The target is antibiotic biosynthesis monooxygenase from Mycobacterium: MSVTVILELRFKPEEVAAGRELMGRALQDTRAFDGNLRTDVLIDEDDEAHWLIYELWESVDADEAYRRFRAGEGKLTQLPPLLAAPPVKTRYTTSDV

The starting design is an 81-residue minibinder: SKEEKVRASISALENVKKAASGHPEIRKLVNEFIAKLKKLGLGIPNREAQEFMQRVFNLAKKDPETNKAFWDFFDAYAPVV

Predicted structure:
């Protein structure tokens, strides 16, 4: 069963350009990762440093395999210095409401 | 394994406490979260873990050693991007 992940990122205001460059490269890996069905970057109209990343994964197992990649081989060591807050990850099921 | 992830997370939090020797509030928060990890393992509610991480981040961000230790813990517990 597919799952949706929402990642909230808050960049330091002076690091938004660097964040765009880093995430542009990082999300290529995300979109190519086995089981990623869709990844969109949503940017707050009132705050360009505040992003939500919408990700659709074909299963919980696919999401968890991707997170293991980011914990090891795919670690984004350049990301923490750009952030004003820790990333927030929330996983959702889809409703037919 | 889940047990390995819990042990790695606790080990990383012990390093946060070492770096935070002059920060009693950080040490208190970390001790409370270690206790939750020992009791619940990875079953800690997501909101509770996020609140812990946000509070420690805000307290630690101006101390380079404590901030580095925090991110080592974050990478052990919640690698997300």
């Amino acid at each position: 069963m597919s799952v949706t992940v929402i990642l909230e990122l808050r960049f330091k205001p002076e690091e938004v350009a660097a964040g765009r460059e880093l995430m542009g490269r990082a999300l290529q890996d995300t979109r190519a990762f086995d089981g990623n069905l869709r990844t969109d970057v949503l940017i707050d109209e009132d705050d360009e440093a505040h992003w939500l990343i919408y990700e659709l994964w074909e299963s919980v197992d696919a999401d968890e395999a991707y997170r293991r990649f980011r914990a090891g081989e795919g670690k984004l060591t350049q990301l923490p210095p750009l952030l004003a807050a820790p990333p927030v990850k929330t996983r959702y099921t889809t409703s037919d409401v | 394994s889940k047990e390995e992830k819990v042990r790695a997370s606790i080990s990383a939090l012990e390093n946060v406490k070492k770096a935070a020797s002059g920060h009693p509030e950080i040490r208190k928060l970390v001790n409370e979260f270690i206790a939750k990890l020992k009791k619940l393992g990875l079953g800690i509610p997501n909101r509770e873990a996020q609140e812990f991480m946000q509070r420690v981040f805000n307290l630690a961000k101006k101390d380079p050693e404590t901030n580095k230790a925090f991110w080592d813990f974050f990478d052990a517990y919640a690698p997300v991007v």

The site includes a target loop, A84 to P87, that runs into a strand at V88 and K89. Binder F57, F70, W71 and F74 rest against the loop, while binder N46 and Q50 hydrogen-bond to the strand's backbone. Binder D75 forms a salt bridge with target K75, and the binder's tail, ending in V80 and V81, reaches a pocket lined by target L7, M23, L76 and L79.

All structures and binding outcomes here are computed, not measured. Each step makes swaps in the current lead, the best binder so far.

Is F57→L + D75→I worth synthesizing for tighter binding?

Prediction: No, it probably binds far worse. Binder F57 had covered target A84, A85 and P86, and binder D75 had paired with target K75. The swaps remove both an aromatic face and a charge, but the variant cannot be placed reliably on the target, so the cause is uncertain. The starting design stays.

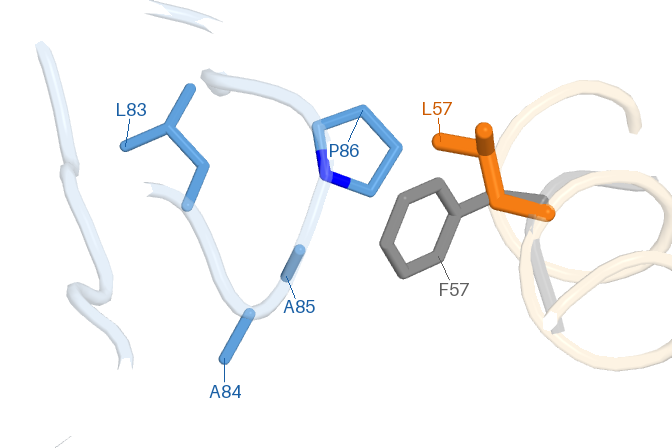
F57→L is laid onto the earlier pose beside target L83 to P86, with the old side chain gray, the new one orange and target residues blue. Each close-up shows one of several predicted models, with close polar atoms joined by dashes; some don't hold up in repeat predictions, and the text doesn't count them.

Is N46→S + F70→Y better, worse or the same as the current lead?

Prediction: Worse. Binder N46 had hydrogen-bonded to the backbone of target K89, whereas serine, perhaps too short, finds no lasting partner. Binder Y70 only grazes target P86, where phenylalanine had packed. Either loss could matter, and neither swap is kept.

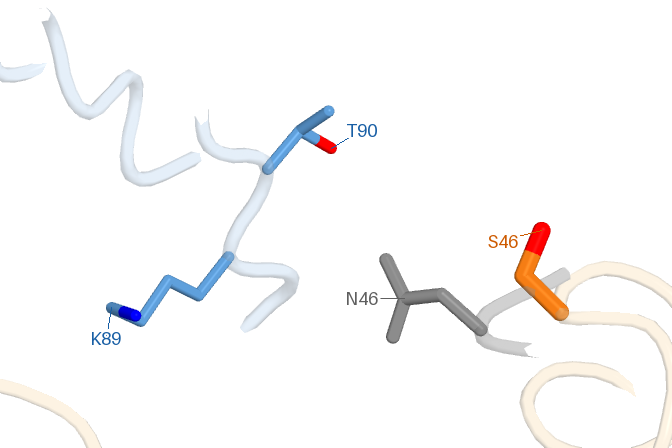
N46→S is shown beside target K89 and T90.

Is A78→Q + V81→A an improvement on the current lead?

Prediction: Yes, an improvement. Binder Q78 reaches target K89, where alanine had no steady contact. Binder A81 trades valine's packing on target L7, M23, L76 and L79 for light touches around the pocket, and binder P79 gains target R67. A smaller last residue may let the tail settle differently, though the swaps are not tested apart. The gain comes despite lost hydrogen bonds from binder Q50 and V80, and lost packing of binder F74 on target P86. Both swaps carry forward.

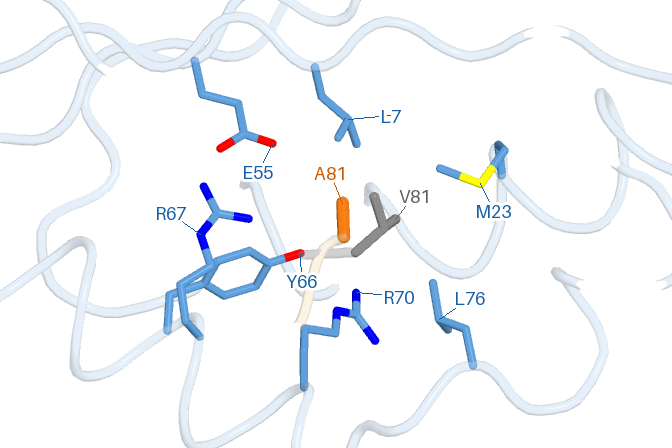
V81→A is shown among target L7, M23, Y66, R67, R70 and L76.

If tighter binding is the goal, is F74→L + Q78→F + P79→Q worth making?

Prediction: No, it likely binds far worse. Binder L74 only brushes target P87, which the ring had packed against. Binder Q79 keeps target R67 but loses R70 and A71, perhaps because proline had shaped the tail. Binder F78 adds a backbone hydrogen bond to target K89, yet binder N46, F70 and V80 each lose a contact. The lead is unchanged.

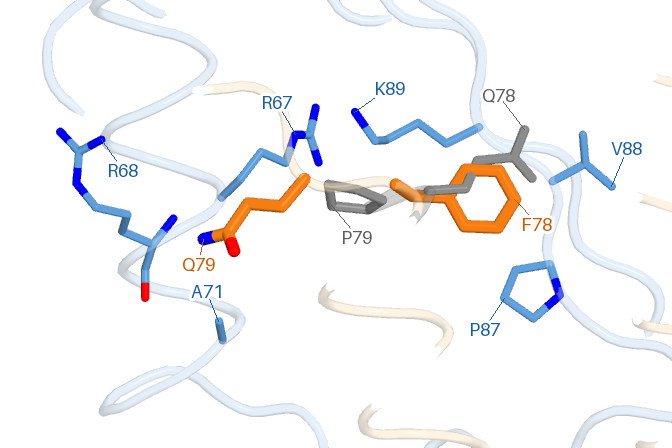
P79→Q and Q78→F appear near target R67, A71 and K89, with the old binder laid onto the new pose.

How does F74→L + P79→W compare with the current lead?

Prediction: Worse. Binder L74 loses hold of target P87, and binder W79 leaves proline's place against target R67, R70 and A71 to skim K89. Binder F70, Q78 and V80 also lose packing, although A81 gains some. Leucine may be too small and tryptophan too bulky for these places, and both are dropped.

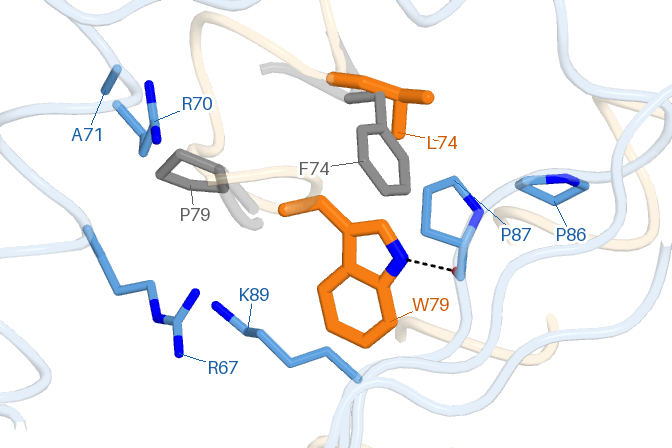
P79→W and F74→L are shown with target R67, R70, A71, P87 and K89.

Does Q50→N + V80→I + A81→V improve on the current lead?

Prediction: No, a step backward. Binder V80 had packed on target L7, P87 and K89, but isoleucine merely grazes R70. Binder V81 packs on target L7, and binder N50 adds a hydrogen bond to the backbone of target K89. Binder Q78 and P79 both lose contacts, however, suggesting that the enlarged tail sits less well. The lead stands.

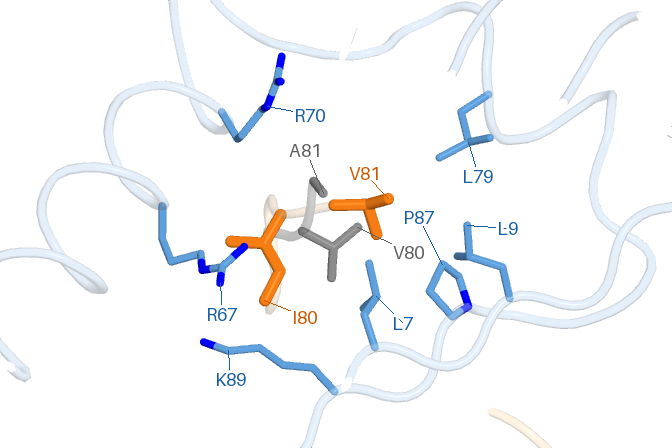
A81→V and V80→I are shown with target L7, R70, P87 and K89.

Would F74→V + V80→I + A81→V be worth synthesizing?

Prediction: No, it probably binds worse. This time the larger tail does pack, with binder I80 on target L79 and P87, and binder V81 on target L7, M23 and L76. But binder V74 no longer reaches target P87, and binder N46 loses its hydrogen bond. Filling the pocket apparently does not compensate, and nothing carries forward.

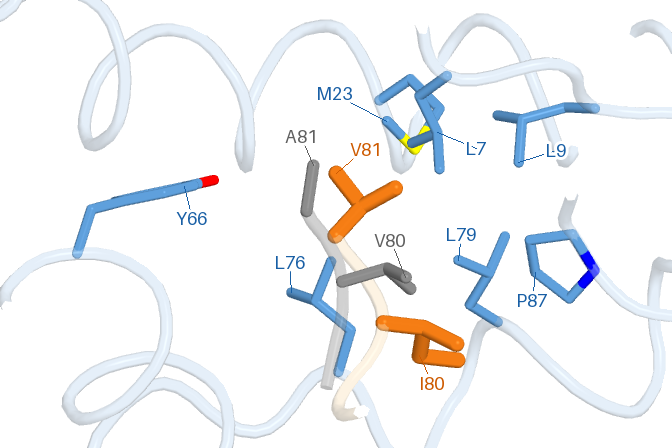
A81→V and V80→I are shown with target L7, M23, L76, L79 and P87.

Is M53→G + D75→K + P79→D better, worse or the same for binding?

Prediction: Far worse. No dependable bound structure emerges, so any reason is an inference. Glycine removes binder M53's light touch on target P86 and may weaken the helix. The new lysine would face a like charge at target K75, and aspartate replaces a proline that had packed on target R67, R70 and A71. The lead stays.

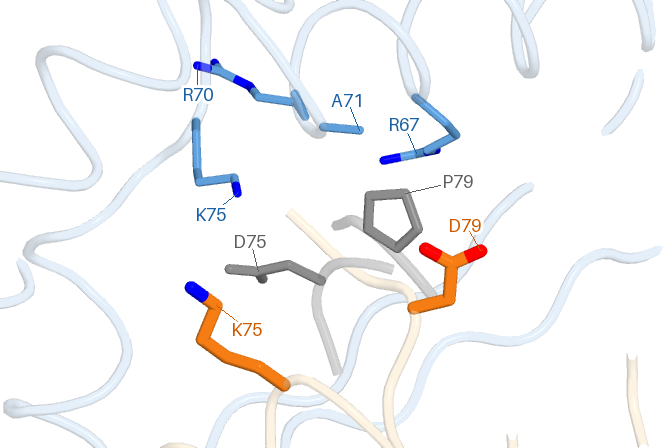
P79→D and D75→K are shown with target R67, R70, A71 and K75.

Is Q54→F + F74→D an advance on the current lead?

Prediction: No, a large step backward. Binder Q54 had only brushed target P86, while binder F74 had packed on target P87. Burying a charge against that proline would plausibly be costly, but the variant has no trustworthy pose to check, and the new phenylalanine may contribute. Both swaps are discarded.

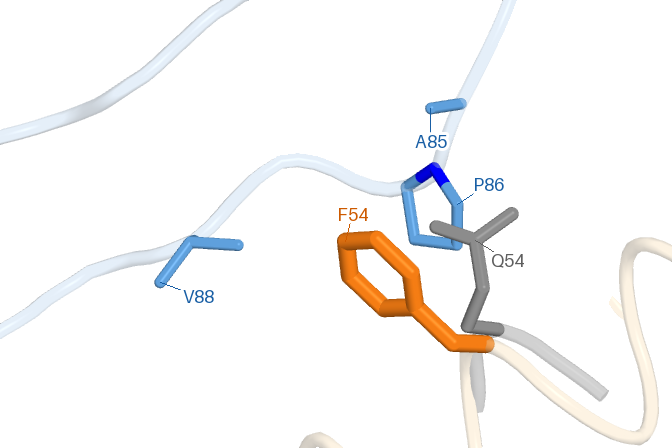
Q54→F is shown beside target A85, P86 and V88.

Is Q78→A + A81→N worth making for a tighter hold?

Prediction: No, it probably binds worse. Binder A78 retains only a faint touch on target K89, and binder N81 loses alanine's light pocket contacts. Binder P79 comes off target R67, and binder V80 off target L7 and P87. A polar amide may suit this largely oily pocket poorly, though losing glutamine could also matter. The lead holds.

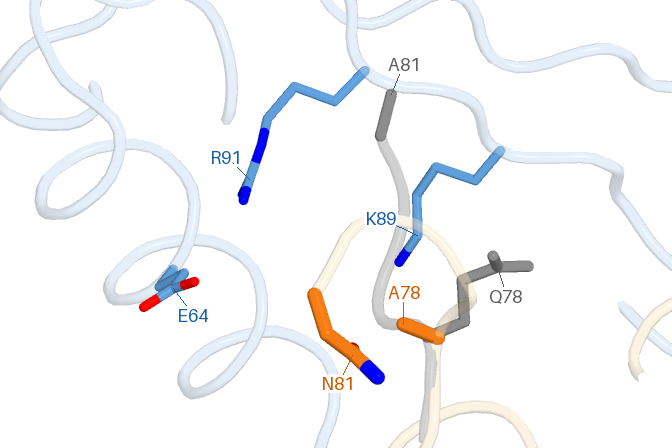
A81→N and Q78→A appear near target E64, K89 and R91, with the old binder laid onto the new pose.

Where does D75→F + P79→S stand against the current lead?

Prediction: About the same. Binder F75 gives up the salt bridge but spreads over target K75, L76 and P80. Binder S79 keeps target R70 and A71 while losing R67, and binder A81 gains backbone hydrogen bonds to target T30 and Y66. Gains and losses may cancel, so the salt bridge looks replaceable. The lead is retained.

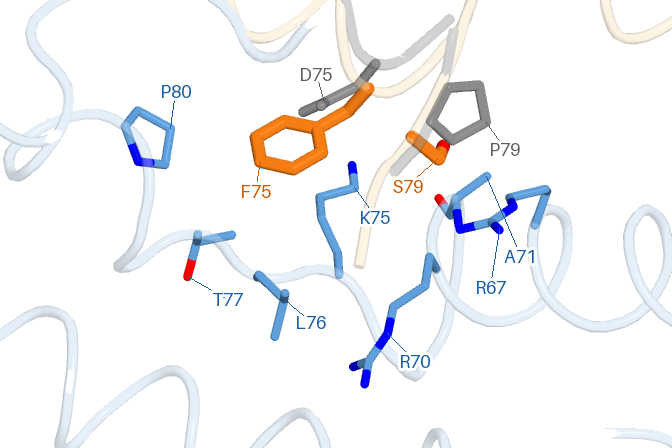
P79→S and D75→F are shown with target R67, R70, A71, K75, L76 and P80.

Does M53→F + F74→Y + D75→F improve binding?

Prediction: Yes, an improvement. Binder F53 packs on target P86, which methionine had hardly reached. Binder Y74 keeps a ring on target P87 and adds a hydrogen bond to its backbone. Binder F75 again exchanges the salt bridge for packing across target K75, L76 and P80. Aromatic faces seem to suit this proline-rich surface, though no one swap can take the credit. All three join the lead.

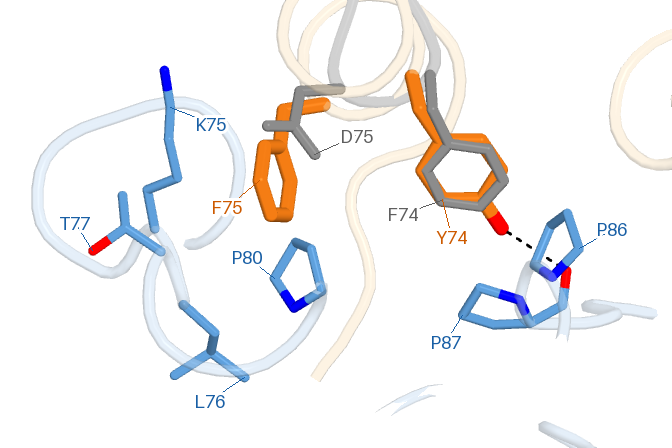
D75→F and F74→Y are shown with target K75, L76, P80, P86 and P87.

Is R47→S + A76→V worth synthesizing for tighter binding?

Prediction: Yes, likely worth it. Neither binder position holds a steady target contact before or after, so direct contacts do not explain the gain. Neighboring binder N46 does acquire a hydrogen bond to target T90, which may reflect an indirect effect. Both swaps carry forward.

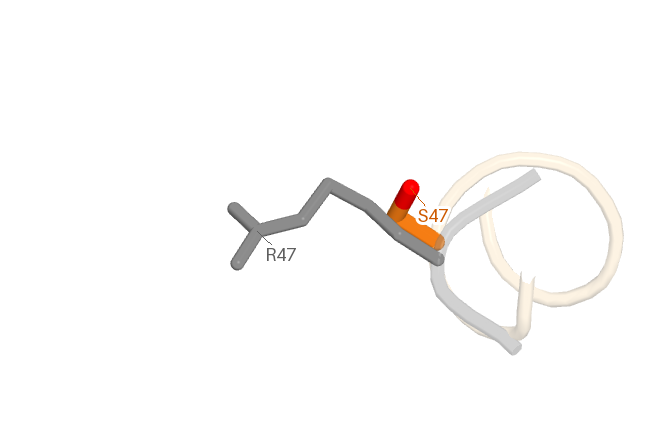
R47→S is shown with no target residue close enough to draw.

Is E51→A + R55→K + A81→V better, worse or the same as the current lead?

Prediction: About the same. Binder positions 51 and 55 have no stable target contact in either form. By now, binder A81 makes backbone hydrogen bonds to target Y66 and R67 and packs on R70 and L76. Valine keeps those bonds and packs on target M23, L27 and L76, with no evident net benefit. The swaps are not kept.

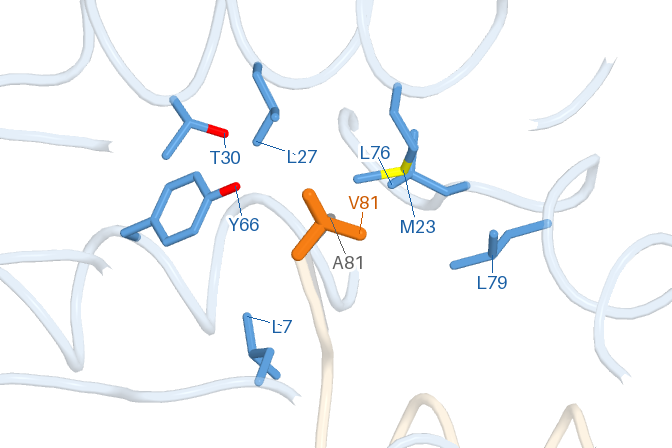
A81→V is shown among target M23, L27, Y66 and L76.

Is Q50→I + F75→Y an improvement?

Prediction: No, a step backward. Binder I50 lies against target V88, as glutamine did. Binder Y75 keeps target K75 and P80 but replaces packing on L76 with a hydrogen bond to its backbone. The patch may prefer a fully nonpolar ring, though these modest changes do not settle which swap hurts. The lead remains.

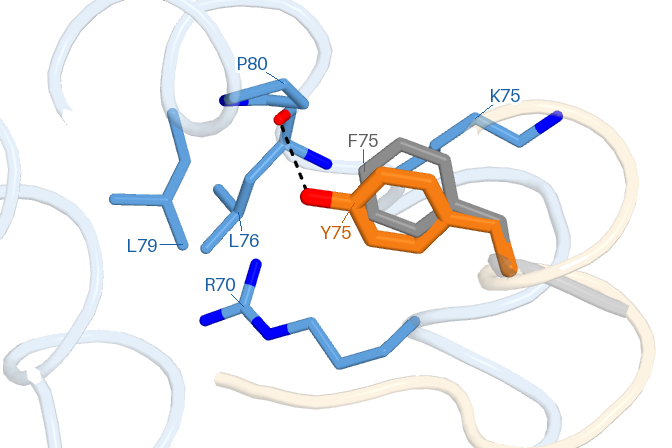
F75→Y is shown with target K75, L76 and P80.

For tighter binding, does F53→W + F57→V merit synthesis?

Prediction: No, it probably binds worse. Binder W53 extends from target P86 to V88, and binder N46, Q54 and Q78 gain contacts. Yet binder V57 only skims target P86, where phenylalanine had covered A84, A85 and P86. That lost coverage may outweigh the additions, and the pair is set aside.

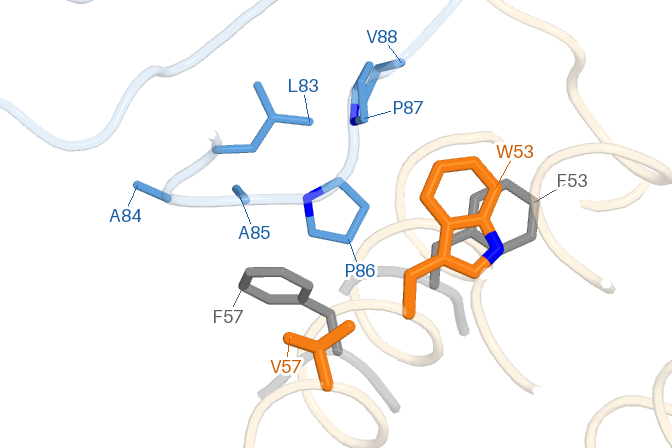
F57→V and F53→W are shown along target L83 to V88.

How does F57→Y + P79→N + A81→I compare with the current lead?

Prediction: Far worse. Binder Y57 preserves the loop contacts, while binder N79 loses target R70. Binder I81 packs on target L76, L79 and P87 but lacks alanine's backbone hydrogen bonds, and binder V80 comes off target P87. A displaced tail is a plausible cause, despite new contacts from binder Q54 and F70 to target P86. The lead is unchanged.

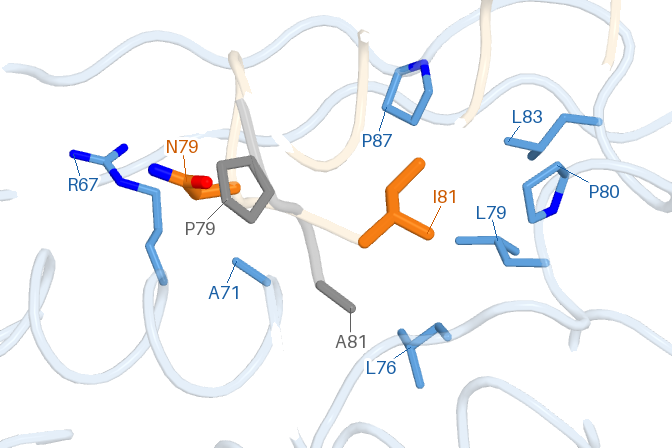
A81→I and P79→N appear near target R67, A71, L76, L79 and P87, with the old binder laid onto the new pose.

The best design overall carries R47→S + M53→F + F74→Y + D75→F + A76→V + A78→Q + V81→A. It is predicted to bind far better than the start, through a confidently modelled interface.

Its sequence is: SKEEKVRASISALENVKKAASGHPEIRKLVNEFIAKLKKLGLGIPNSEAQEFFQRVFNLAKKDPETNKAFWDFYFVYQPVA

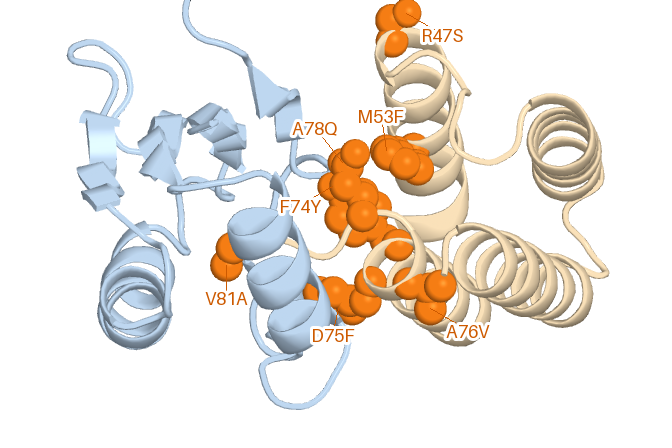
The whole final complex shows the target in pale blue and the binder in pale orange, with side chains that differ from the start as orange spheres.

The predictions favor aromatic side chains over the target's prolines: binder F53 and F57 on target P86, binder Y74 on target P87 with a backbone hydrogen bond, and binder F75 across target K75, L76 and P80. Binder W71, never varied, spans all three prolines. Along the target strand, they favor amides, with binder N46 bonding to target K89 and T90, and binder Q50 and Q78 lying against target V88 and K89. Binder S47 and V76 come with a gain, though neither holds the target directly.

In the binder's tail, they favor compact residues: P79 against target R67, R70 and A71, then V80 on target L7 and P87, and A81 making backbone bonds to target Y66 and R67. Serine at binder 79 and valine at 81 are each tolerated in one combination.

Because swaps always come in groups, the cautions are inferences. The predictions disfavor binders that lose the ring at 57 or 74, shorten N46, enlarge V80, end in asparagine or isoleucine, or set a lysine against target K75. An added hydrogen bond is no assurance of better predicted binding when existing packing is lost.